# Editing an antibody against ribosomal protein bL21

A phenylalanine was the lone aromatic residue in this site on large ribosomal subunit protein bL21, set among strands carrying both hydrophobic and charged side chains. The binder was an antibody Fv. All structures and outcomes here were computed, so experiments might tell a different story.

Target sequence: MYAIVKTGGKQYKVAEGDFVKVEKIEGEPGSSVALTPILLVDGADVTTKAADLAKVSVTAEIVEAVKGPKIKILKYKNKTGYKKRQGHRQQLTVLKITGIK

Starting design: VH: QVQLVQSGAEVKKPGASVKVSCKASGYTFTSKLMNWVRQATGQGLEWMGWIGPANGLTGYAQKFQGRVTMTRNTSISTAYMELSSLRSEDTAVYYCARLAMGDSDEHDDYWGQGTTVTVSS VL: QSVLTQPPSVSAAPGQKVTISCSGSSSNIGDNGVSWYQQLPGTAPKLLIYDGTKRASGIPDRFSGSKSGTSATLGITGLQTGDEADYYCGTLEINKELLAVFGGGTKLTVL

Structure prediction before any mutation:
């Protein structure tokens, strides 16, 4: 059984017990957070309707904060100020998926 | 200042268990993962696993799965690593460490002084 | 077999430059920061570089790190006899599991 969850504008495929690296979520290590499911798959059963998904709970625990790969904010030579804020690092959170119910 | 102070050297027979302690000070014990790393004489670093002190979550290297147990006591800021069914190959220095590896808030490592475990008949 | 591949040894004369490579995968070096460690004989490892390129406290600027794709490099310039040590790369592996991984180590000999 797995779910697709959306957080921080990105989608992630999760199963119970998985560790996933997501967009930064505020909270201390050990804190529980809820994730918003947009799809649930349980064998042959696929849940897609919003009313049915509202009954699904995806829970996770915060494990640690990490940084993603360095990204360039400006990519075009023609753009004024293309060198500002180069080397920005995405802030991310490692979660453990503790339940999908 | 961050300090990690480990328990003293141990001499064990094959088949026994050893439990090494690591007392942390100078930071919030529950805010960071604690790692365990060992090194046999003349060998490389061998990562064993981590524990999250806030909730007791662990992750173990496959090689040690089934023989290692990592625990903690948050009231005394102490992490523990227990290795069972000891063999002569387990003779090594065992370190606890707070690793900066990948952590966005961390820009230094902290290592315990090491605990020598000798397994001999 | 280490998940992270390093050459077993490198050597150079005092005053010269050496580089030490570390090859991994997208799920470790590709997605995560890389740390480099110096281990002098009889001591615990000492952090040199974290997050791929940043020097730890008190590390001189003749030590440098870089990262490209799934590989990382430690550079040492102005080699000194005191730089003779073992060097390890390390990073996270996040692929259903949260693991730390070390390279097999590189012995630097200063001739």
């Amino acid at each position: 059984m797995y779910a697709i969850v959306k957080t921080g504008g990105k989608q992630y495929k999760v199963a119970e017990g998985d560790f996933v690296k997501v967009e930064k979520i505020e909270g201390e290590p050990g804190s529980s957070v809820a994730l918003t499911p947009i799809l649930l798959v349980d064998g042959a059963d696929v849940t897609t309707k919003a009313a049915d998904l509202a009954k699904v709970s995806v829970t996770a625990e915060i494990v640690e904060a990490v940084k993603g790969p360095k990204i360039k904010i400006l990519k075009y030579k023609n753009k004024t100020g293309y060198k500002k804020r180069q080397g920005h690092r995405q802030q991310l959170t490692v979660l453990k998926i503790t339940g999908i119910k | 200042q961050v300090q990690l102070v480990q328990s003293g050297a141990e001499v064990k027979k094959p088949g026994a268990s050893v439990k090494v302690s690591c007392k942390a000070s100078g930071y919030t014990f529950t805010s960071k993962l604690m790692n365990w790393v060992r090194q046999a004489t003349g060998q490389g670093l061998e990562w064993m696993g981590w524990i999250g002190p806030a909730n007791g979550l662990t992750g173990y290297a496959q090689k040690f799965q089934g023989r290692v147990t990592m625990t903690r006591n948050t009231s005394i800021s102490t992490a523990y690593m227990e290795l069972s069914s000891l063999r002569s190959e387990d003779t090594a220095v065992y370190y606890c460490a707070r690793l900066a590896m990948g952590d966005s808030d961390e820009h230094d490592d902290y290592w315990g002084q090491g605990t020598t475990v000798t397994v001999s008949s | 077999q280490s998940v992270l591949t390093q050459p077993p040894s490198v050597s150079a004369a005092p005053g010269q430059k050496v580089t030490i490579s570390c090859s991994g995968s997208s799920s470790n070096i590709g997605d995560n920061g890389v740390s480099w460690y110096q281990q002098l004989p009889g001591t615990a490892p000492k952090l040199l570089i974290y997050d791929g390129t940043k020097r730890a406290s008190g590390i001189p600027d003749r030590f440098s790190g870089s990262k490209s794709g799934t590989s990382a490099t430690l550079g040492i310039t102005g080699l000194q006899t005191g730089d003779e040590a073992d060097y390890y790369c390390g990073t996270l592996e996040i692929n259903k599991e949260l693991l730390a991984v070390f390279g097999g180590g590189t012995k630097l000999t200063v001739l």

Numbering runs sequentially along each chain. At the start, heavy-chain Trp50 and light-chain Leu98 rested against that phenylalanine, target Phe19. Light-chain Asp51 and Lys96 formed salt bridges with target Arg89 and Asp18, respectively. Each variant was compared with the template, the best design up to that point.

1. Heavy-chain Asn55 to Ser and Asp103 to Tyr gave a predicted gain and became the template. Asn55 had leaned on target Gly30, whereas Ser55 hydrogen-bonded to target Glu61. Asp103 had held a negative charge near target Glu64, while neutral Tyr103 only grazed target Val66. The new bond, relief of repulsion or both may have contributed.

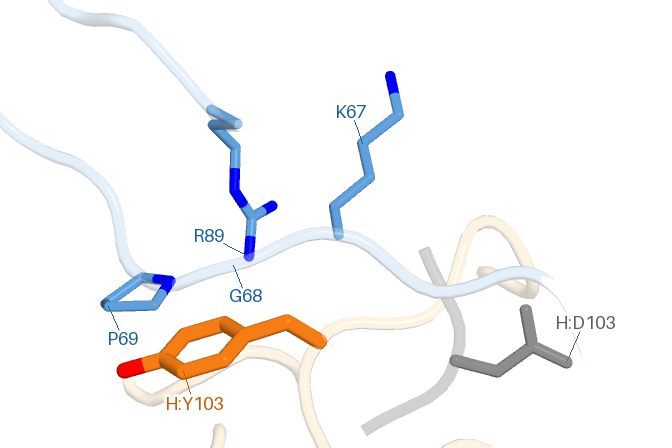
Heavy-chain Asp103 (gray) to Tyr (orange) near target Lys67, Gly68, Pro69 and Arg89 (blue), with the old binder overlaid on the new pose. Only one of the repeated predictions is pictured each time, with dashes for its possible hydrogen bonds; the text goes by what most predictions agree on, which may be fewer bonds.

2. Light-chain Glu97 to Arg was predicted to be tolerated, and the template stayed. Both side chains merely brushed target Phe19, which may explain why reversing the charge mattered little.

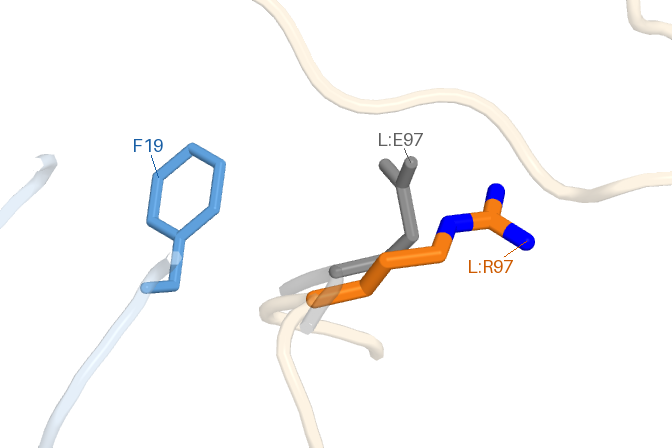
Light-chain Glu97 to Arg beside target Phe19.

3. Heavy-chain Pro53 to Leu and Ser104 to Asp, with light-chain Lys96 to Ser, brought a large predicted loss and were dropped. Of the original residues, only Lys96 had a steady contact, a backbone hydrogen bond with target Phe19. The variant could not be placed reliably on the target, and no single edit could be blamed.

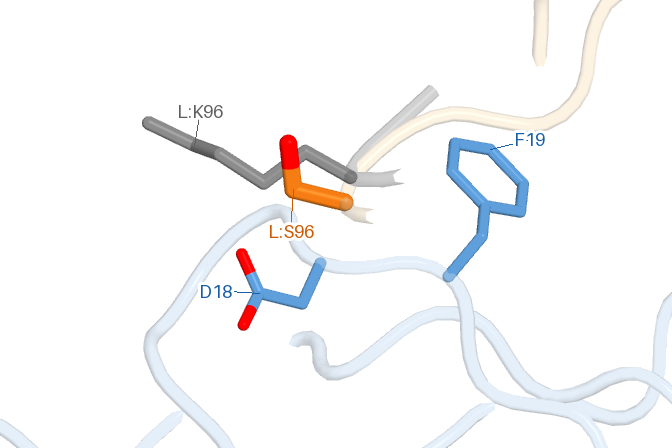
Light-chain Lys96 to Ser near target Asp18 and Phe19.

4. Heavy-chain Tyr103 to Phe ranked about level, so Tyr stayed. Where Tyr had skimmed target Val66, Phe lay against both Val66 and Glu64. However, heavy-chain Leu33 left target Glu64, and heavy-chain Asp105 lost a salt bridge with target Lys67, perhaps offsetting the added packing.

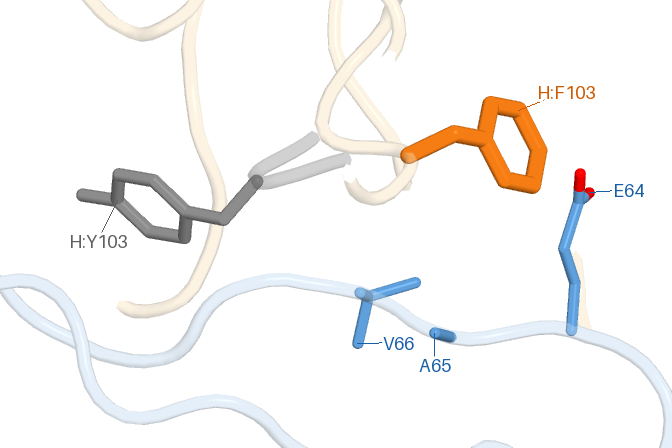
Heavy-chain Tyr103 to Phe near target Glu64, Ala65 and Val66, with the old binder overlaid on the new pose.

5. Light-chain Asn95 to Gly was expected to help and was kept. Asn had no lasting contact, but Gly made a backbone-to-backbone hydrogen bond with target Phe19, replacing the one from light-chain Lys96. Glycine's flexibility may have let the loop meet the strand with less strain, although heavy-chain Asp105 lost its salt bridge here too.

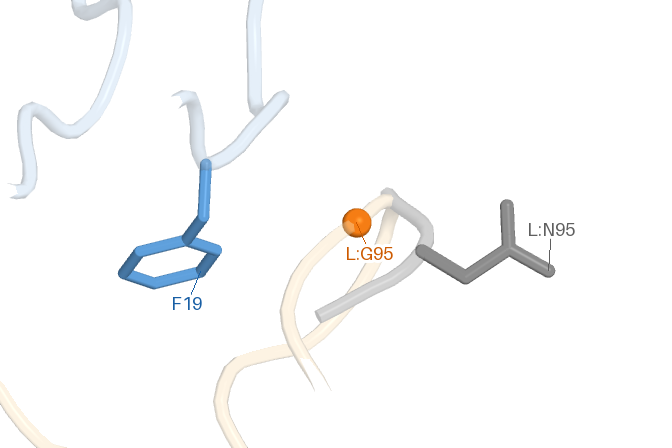
Light-chain Asn95 to Gly beside target Phe19.

6. Heavy-chain Leu57 to Trp ranked lower and was set aside. Trp preserved leucine's contact with target Lys96 and added packing and a hydrogen bond with target Glu61. These contacts did not explain the loss, though the bulky ring may have fitted awkwardly.

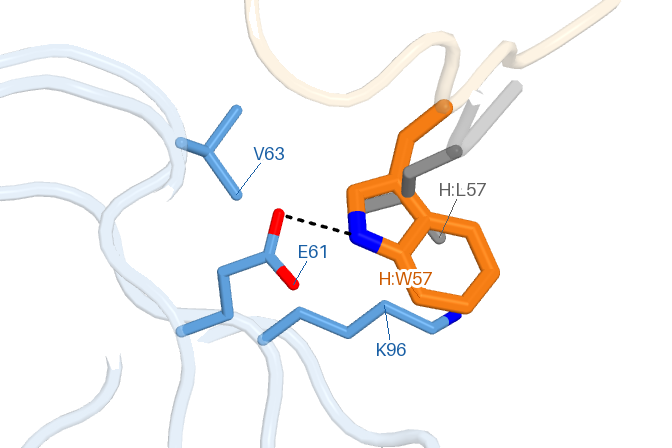
Heavy-chain Leu57 to Trp near target Glu61, Val63 and Lys96.

7. Heavy-chain Ser55 to Tyr and Leu57 to Ile, with light-chain Lys96 to Asn, were predicted to be very damaging and were discarded. The old residues had supplied, respectively, a hydrogen bond to target Glu61, packing against target Lys96 and a salt bridge with target Asp18. No dependable pose emerged to show which disruption mattered.

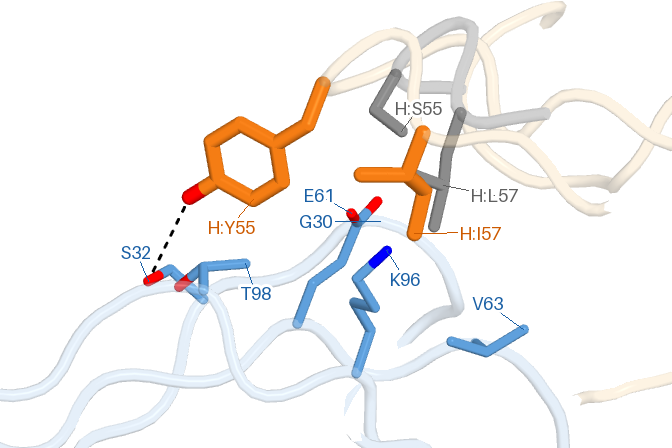
Heavy-chain Ser55 to Tyr and Leu57 to Ile near target Gly30, Glu61, Val63 and Lys96.

8. Heavy-chain Ser55 to Asn, with light-chain Asn32 to Gln and Gly95 to Glu, ranked far lower, leaving the template unchanged. The replaced residues had hydrogen-bonded to target Glu61, Lys21 and Phe19, respectively. Such bonds need precise geometry and may have been disturbed, but the new pose was too uncertain to tell.

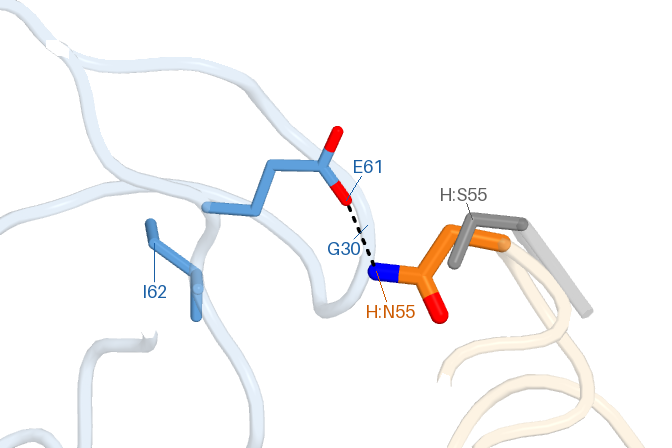
Heavy-chain Ser55 to Asn near target Gly30, Glu61 and Ile62.

9. Heavy-chain Gly52 to Leu was expected to enhance affinity and entered the template. Gly had made no stable contact, whereas Leu reached the nonpolar ring of target Pro29. The pose shifted, and heavy-chain Tyr103 moved from target Val66 onto Lys67 and Gly68, forming a backbone hydrogen bond with Lys67. The benefit may therefore have extended beyond the edited loop.

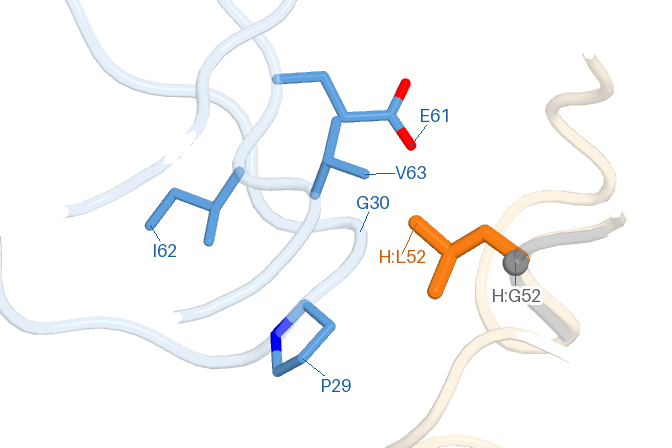
Heavy-chain Gly52 to Leu near target Pro29, Gly30 and Val63.

10. Light-chain Lys96 to Tyr produced a large predicted loss, so Lys remained. In this pose, either residue only skirted target Gly17, Asp18 and Phe19, leaving the result unexplained by direct contacts. Losing a positive charge near Asp18 was one possible cause.

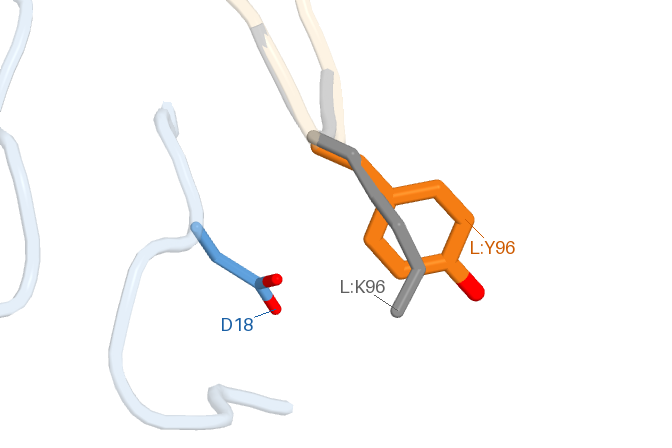
Light-chain Lys96 to Tyr beside target Asp18.

11. Heavy-chain Leu52 to Ile was expected to hurt greatly and was not kept. Ile still met target Pro29 and added Val63, while heavy-chain Leu33 gained contact with target Glu64. Yet heavy-chain Tyr103 lost its hold on target Lys67 and Gly68. Isoleucine branches closer to the backbone, which may have disfavored the pose that leucine allowed.

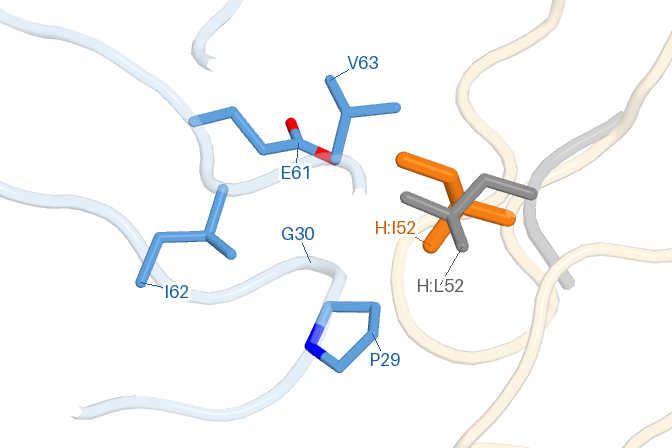
Heavy-chain Leu52 to Ile near target Pro29, Gly30 and Val63.

12. Light-chain Gly52 to Asp ranked higher and was carried forward. Gly had lacked a steady partner, and Asp only just reached target Lys70. Longer-range attraction to this basic region was plausible, but the contacts offered little explanation: light-chain Lys54 came near the like-charged target Lys67, and heavy-chain Tyr103 left target Gly68.

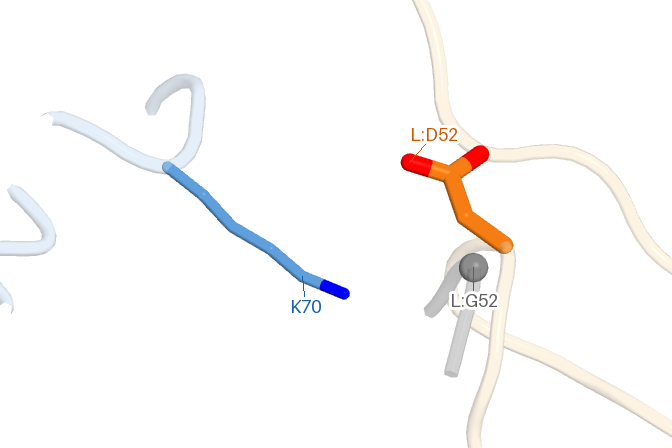
Light-chain Gly52 to Asp beside target Lys70.

13. Heavy-chain Asp105 to Trp, with light-chain Asp52 to Asn and Lys54 to Asp, was predicted to be advantageous and became the template. Asp105 had grazed target Ala65 and Lys67; Trp spread across both, plus Val66 and Gln91, and hydrogen-bonded to the Val66 backbone. Heavy-chain Ser104 gained a hydrogen bond to Lys67. Neither new light-chain residue touched the target steadily, but replacing Lys54 removed a positive charge near target Lys67 and Arg89. Better packing and reduced repulsion were both plausible, and their shares could not be separated.

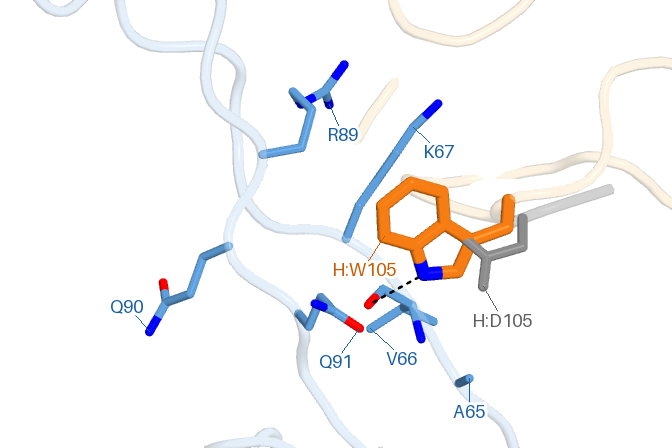
Heavy-chain Asp105 to Trp near target Ala65, Val66, Lys67 and Gln91.

14. Heavy-chain Leu52 to Asn, Ser104 to Tyr and Trp105 to Asn ranked far lower and were dropped. Asn52 barely reached target Pro29, where Leu had packed. Tyr104 took over the patch that Trp105 had covered, while Asn105 only brushed target Lys67 and heavy-chain Tyr103 came away from target Lys67 and Pro69. Covering that patch from a neighboring position apparently could not compensate for the combined losses.

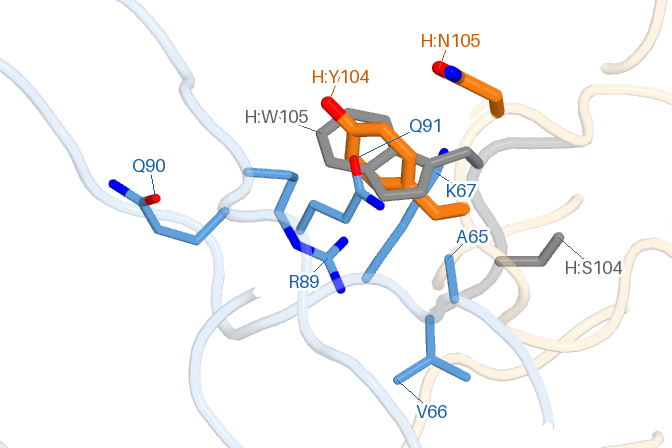
Heavy-chain Ser104 to Tyr and Trp105 to Asn near target Ala65, Val66, Lys67 and Gln91, with the old binder overlaid on the new pose.

15. Heavy-chain Tyr103 to Lys was expected to reduce affinity, so Tyr stayed. Lys formed a salt bridge with target Glu64 but gave up tyrosine's contacts with target Lys67 and Pro69. Heavy-chain Ser104 and Trp105 also lost their hydrogen bonds, suggesting that the new charge pair came at the expense of the loop's overall fit.

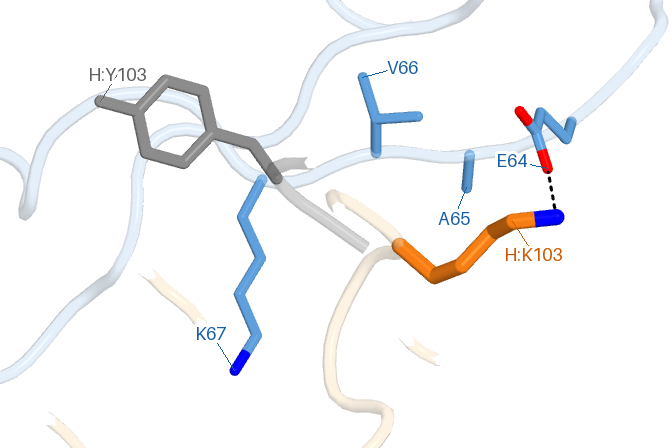
Heavy-chain Tyr103 to Lys near target Glu64 through Lys67, with the old binder overlaid on the new pose.

16. Light-chain Asp51 to Thr was predicted to be roughly neutral and was not adopted. Asp had formed salt bridges with target Lys67 and Arg89. Thr retained the packing against Lys67 and hydrogen-bonded to it, suggesting that a small polar residue could suffice.

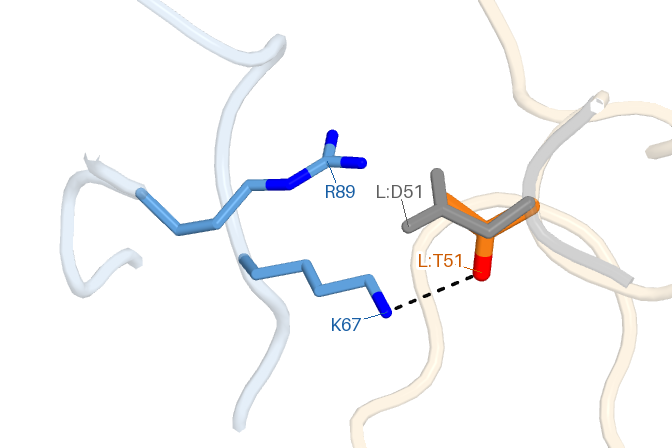
Light-chain Asp51 to Thr near target Lys67 and Arg89.

17. Light-chain Leu98 to Tyr ranked about the same, and the template stood. Both residues lay against target Phe19, and Tyr also reached target Val94 and Glu64, hydrogen-bonding to the latter. Light-chain Ile94 lost contact with target Lys21, possibly cancelling any benefit.

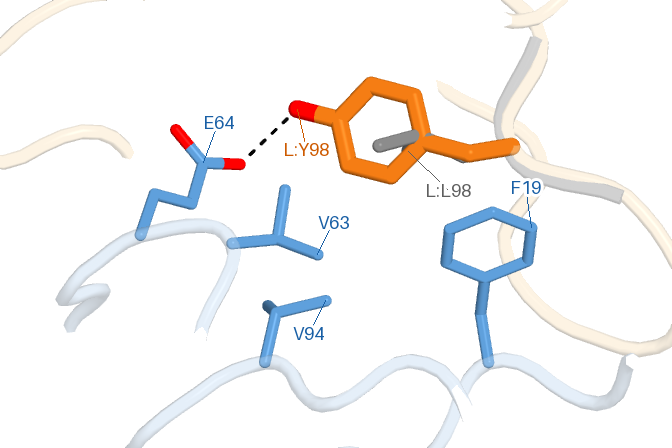
Light-chain Leu98 to Tyr near target Phe19, Val63, Glu64 and Val94.

The best design overall was variant 13, which ranked far above the start and had a confidently predicted interface. It differed from the start in carrying heavy-chain Leu52, Ser55, Tyr103 and Trp105, and light-chain Asn52, Asp54 and Gly95.

Final design: VH: QVQLVQSGAEVKKPGASVKVSCKASGYTFTSKLMNWVRQATGQGLEWMGWILPASGLTGYAQKFQGRVTMTRNTSISTAYMELSSLRSEDTAVYYCARLAMGYSWEHDDYWGQGTTVTVSS VL: QSVLTQPPSVSAAPGQKVTISCSGSSSNIGDNGVSWYQQLPGTAPKLLIYDNTDRASGIPDRFSGSKSGTSATLGITGLQTGDEADYYCGTLEIGKELLAVFGGGTKLTVL

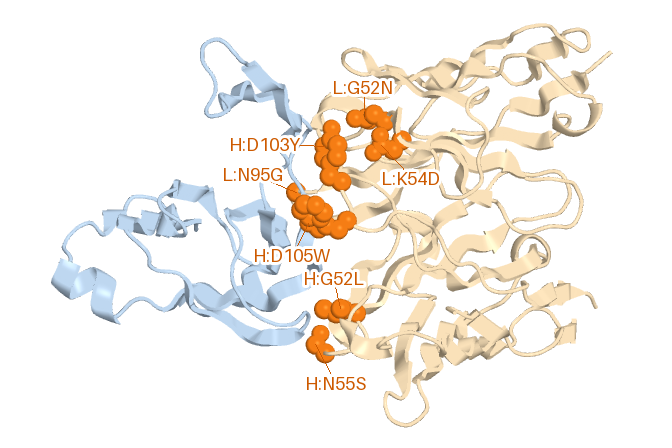
The final complex, with the target pale blue, the binder pale orange and side chains that differ from the start as orange spheres.

Along target residues Ala65 to Pro69, the predictions favored aromatic packing combined with backbone hydrogen bonds, supplied by heavy-chain Tyr103 and Trp105 with Ser104 between them. At target Pro29 they favored leucine at heavy-chain 52, and near target Glu61, a small hydrogen-bonding residue at heavy-chain 55 beside Leu57. Ser55 and Trp105, however, were never tested alone. Around target Phe19, the preferred arrangement was hydrophobic cover from heavy-chain Trp50 and light-chain Ile94 and Leu98 (or Tyr), with glycine at light-chain 95 and lysine at light-chain 96 facing target Asp18. Light-chain 51 accepted either Asp or Thr against target Lys67.

The predictions argued against Ile at heavy-chain 52, Trp at heavy-chain 57, Lys at heavy-chain 103 and replacing light-chain Lys96. More tentatively, they disfavored like charges near target Glu64, Lys67 and Arg89. Above all, they favored preserving the fit of neighboring residues over adding a contact at their expense.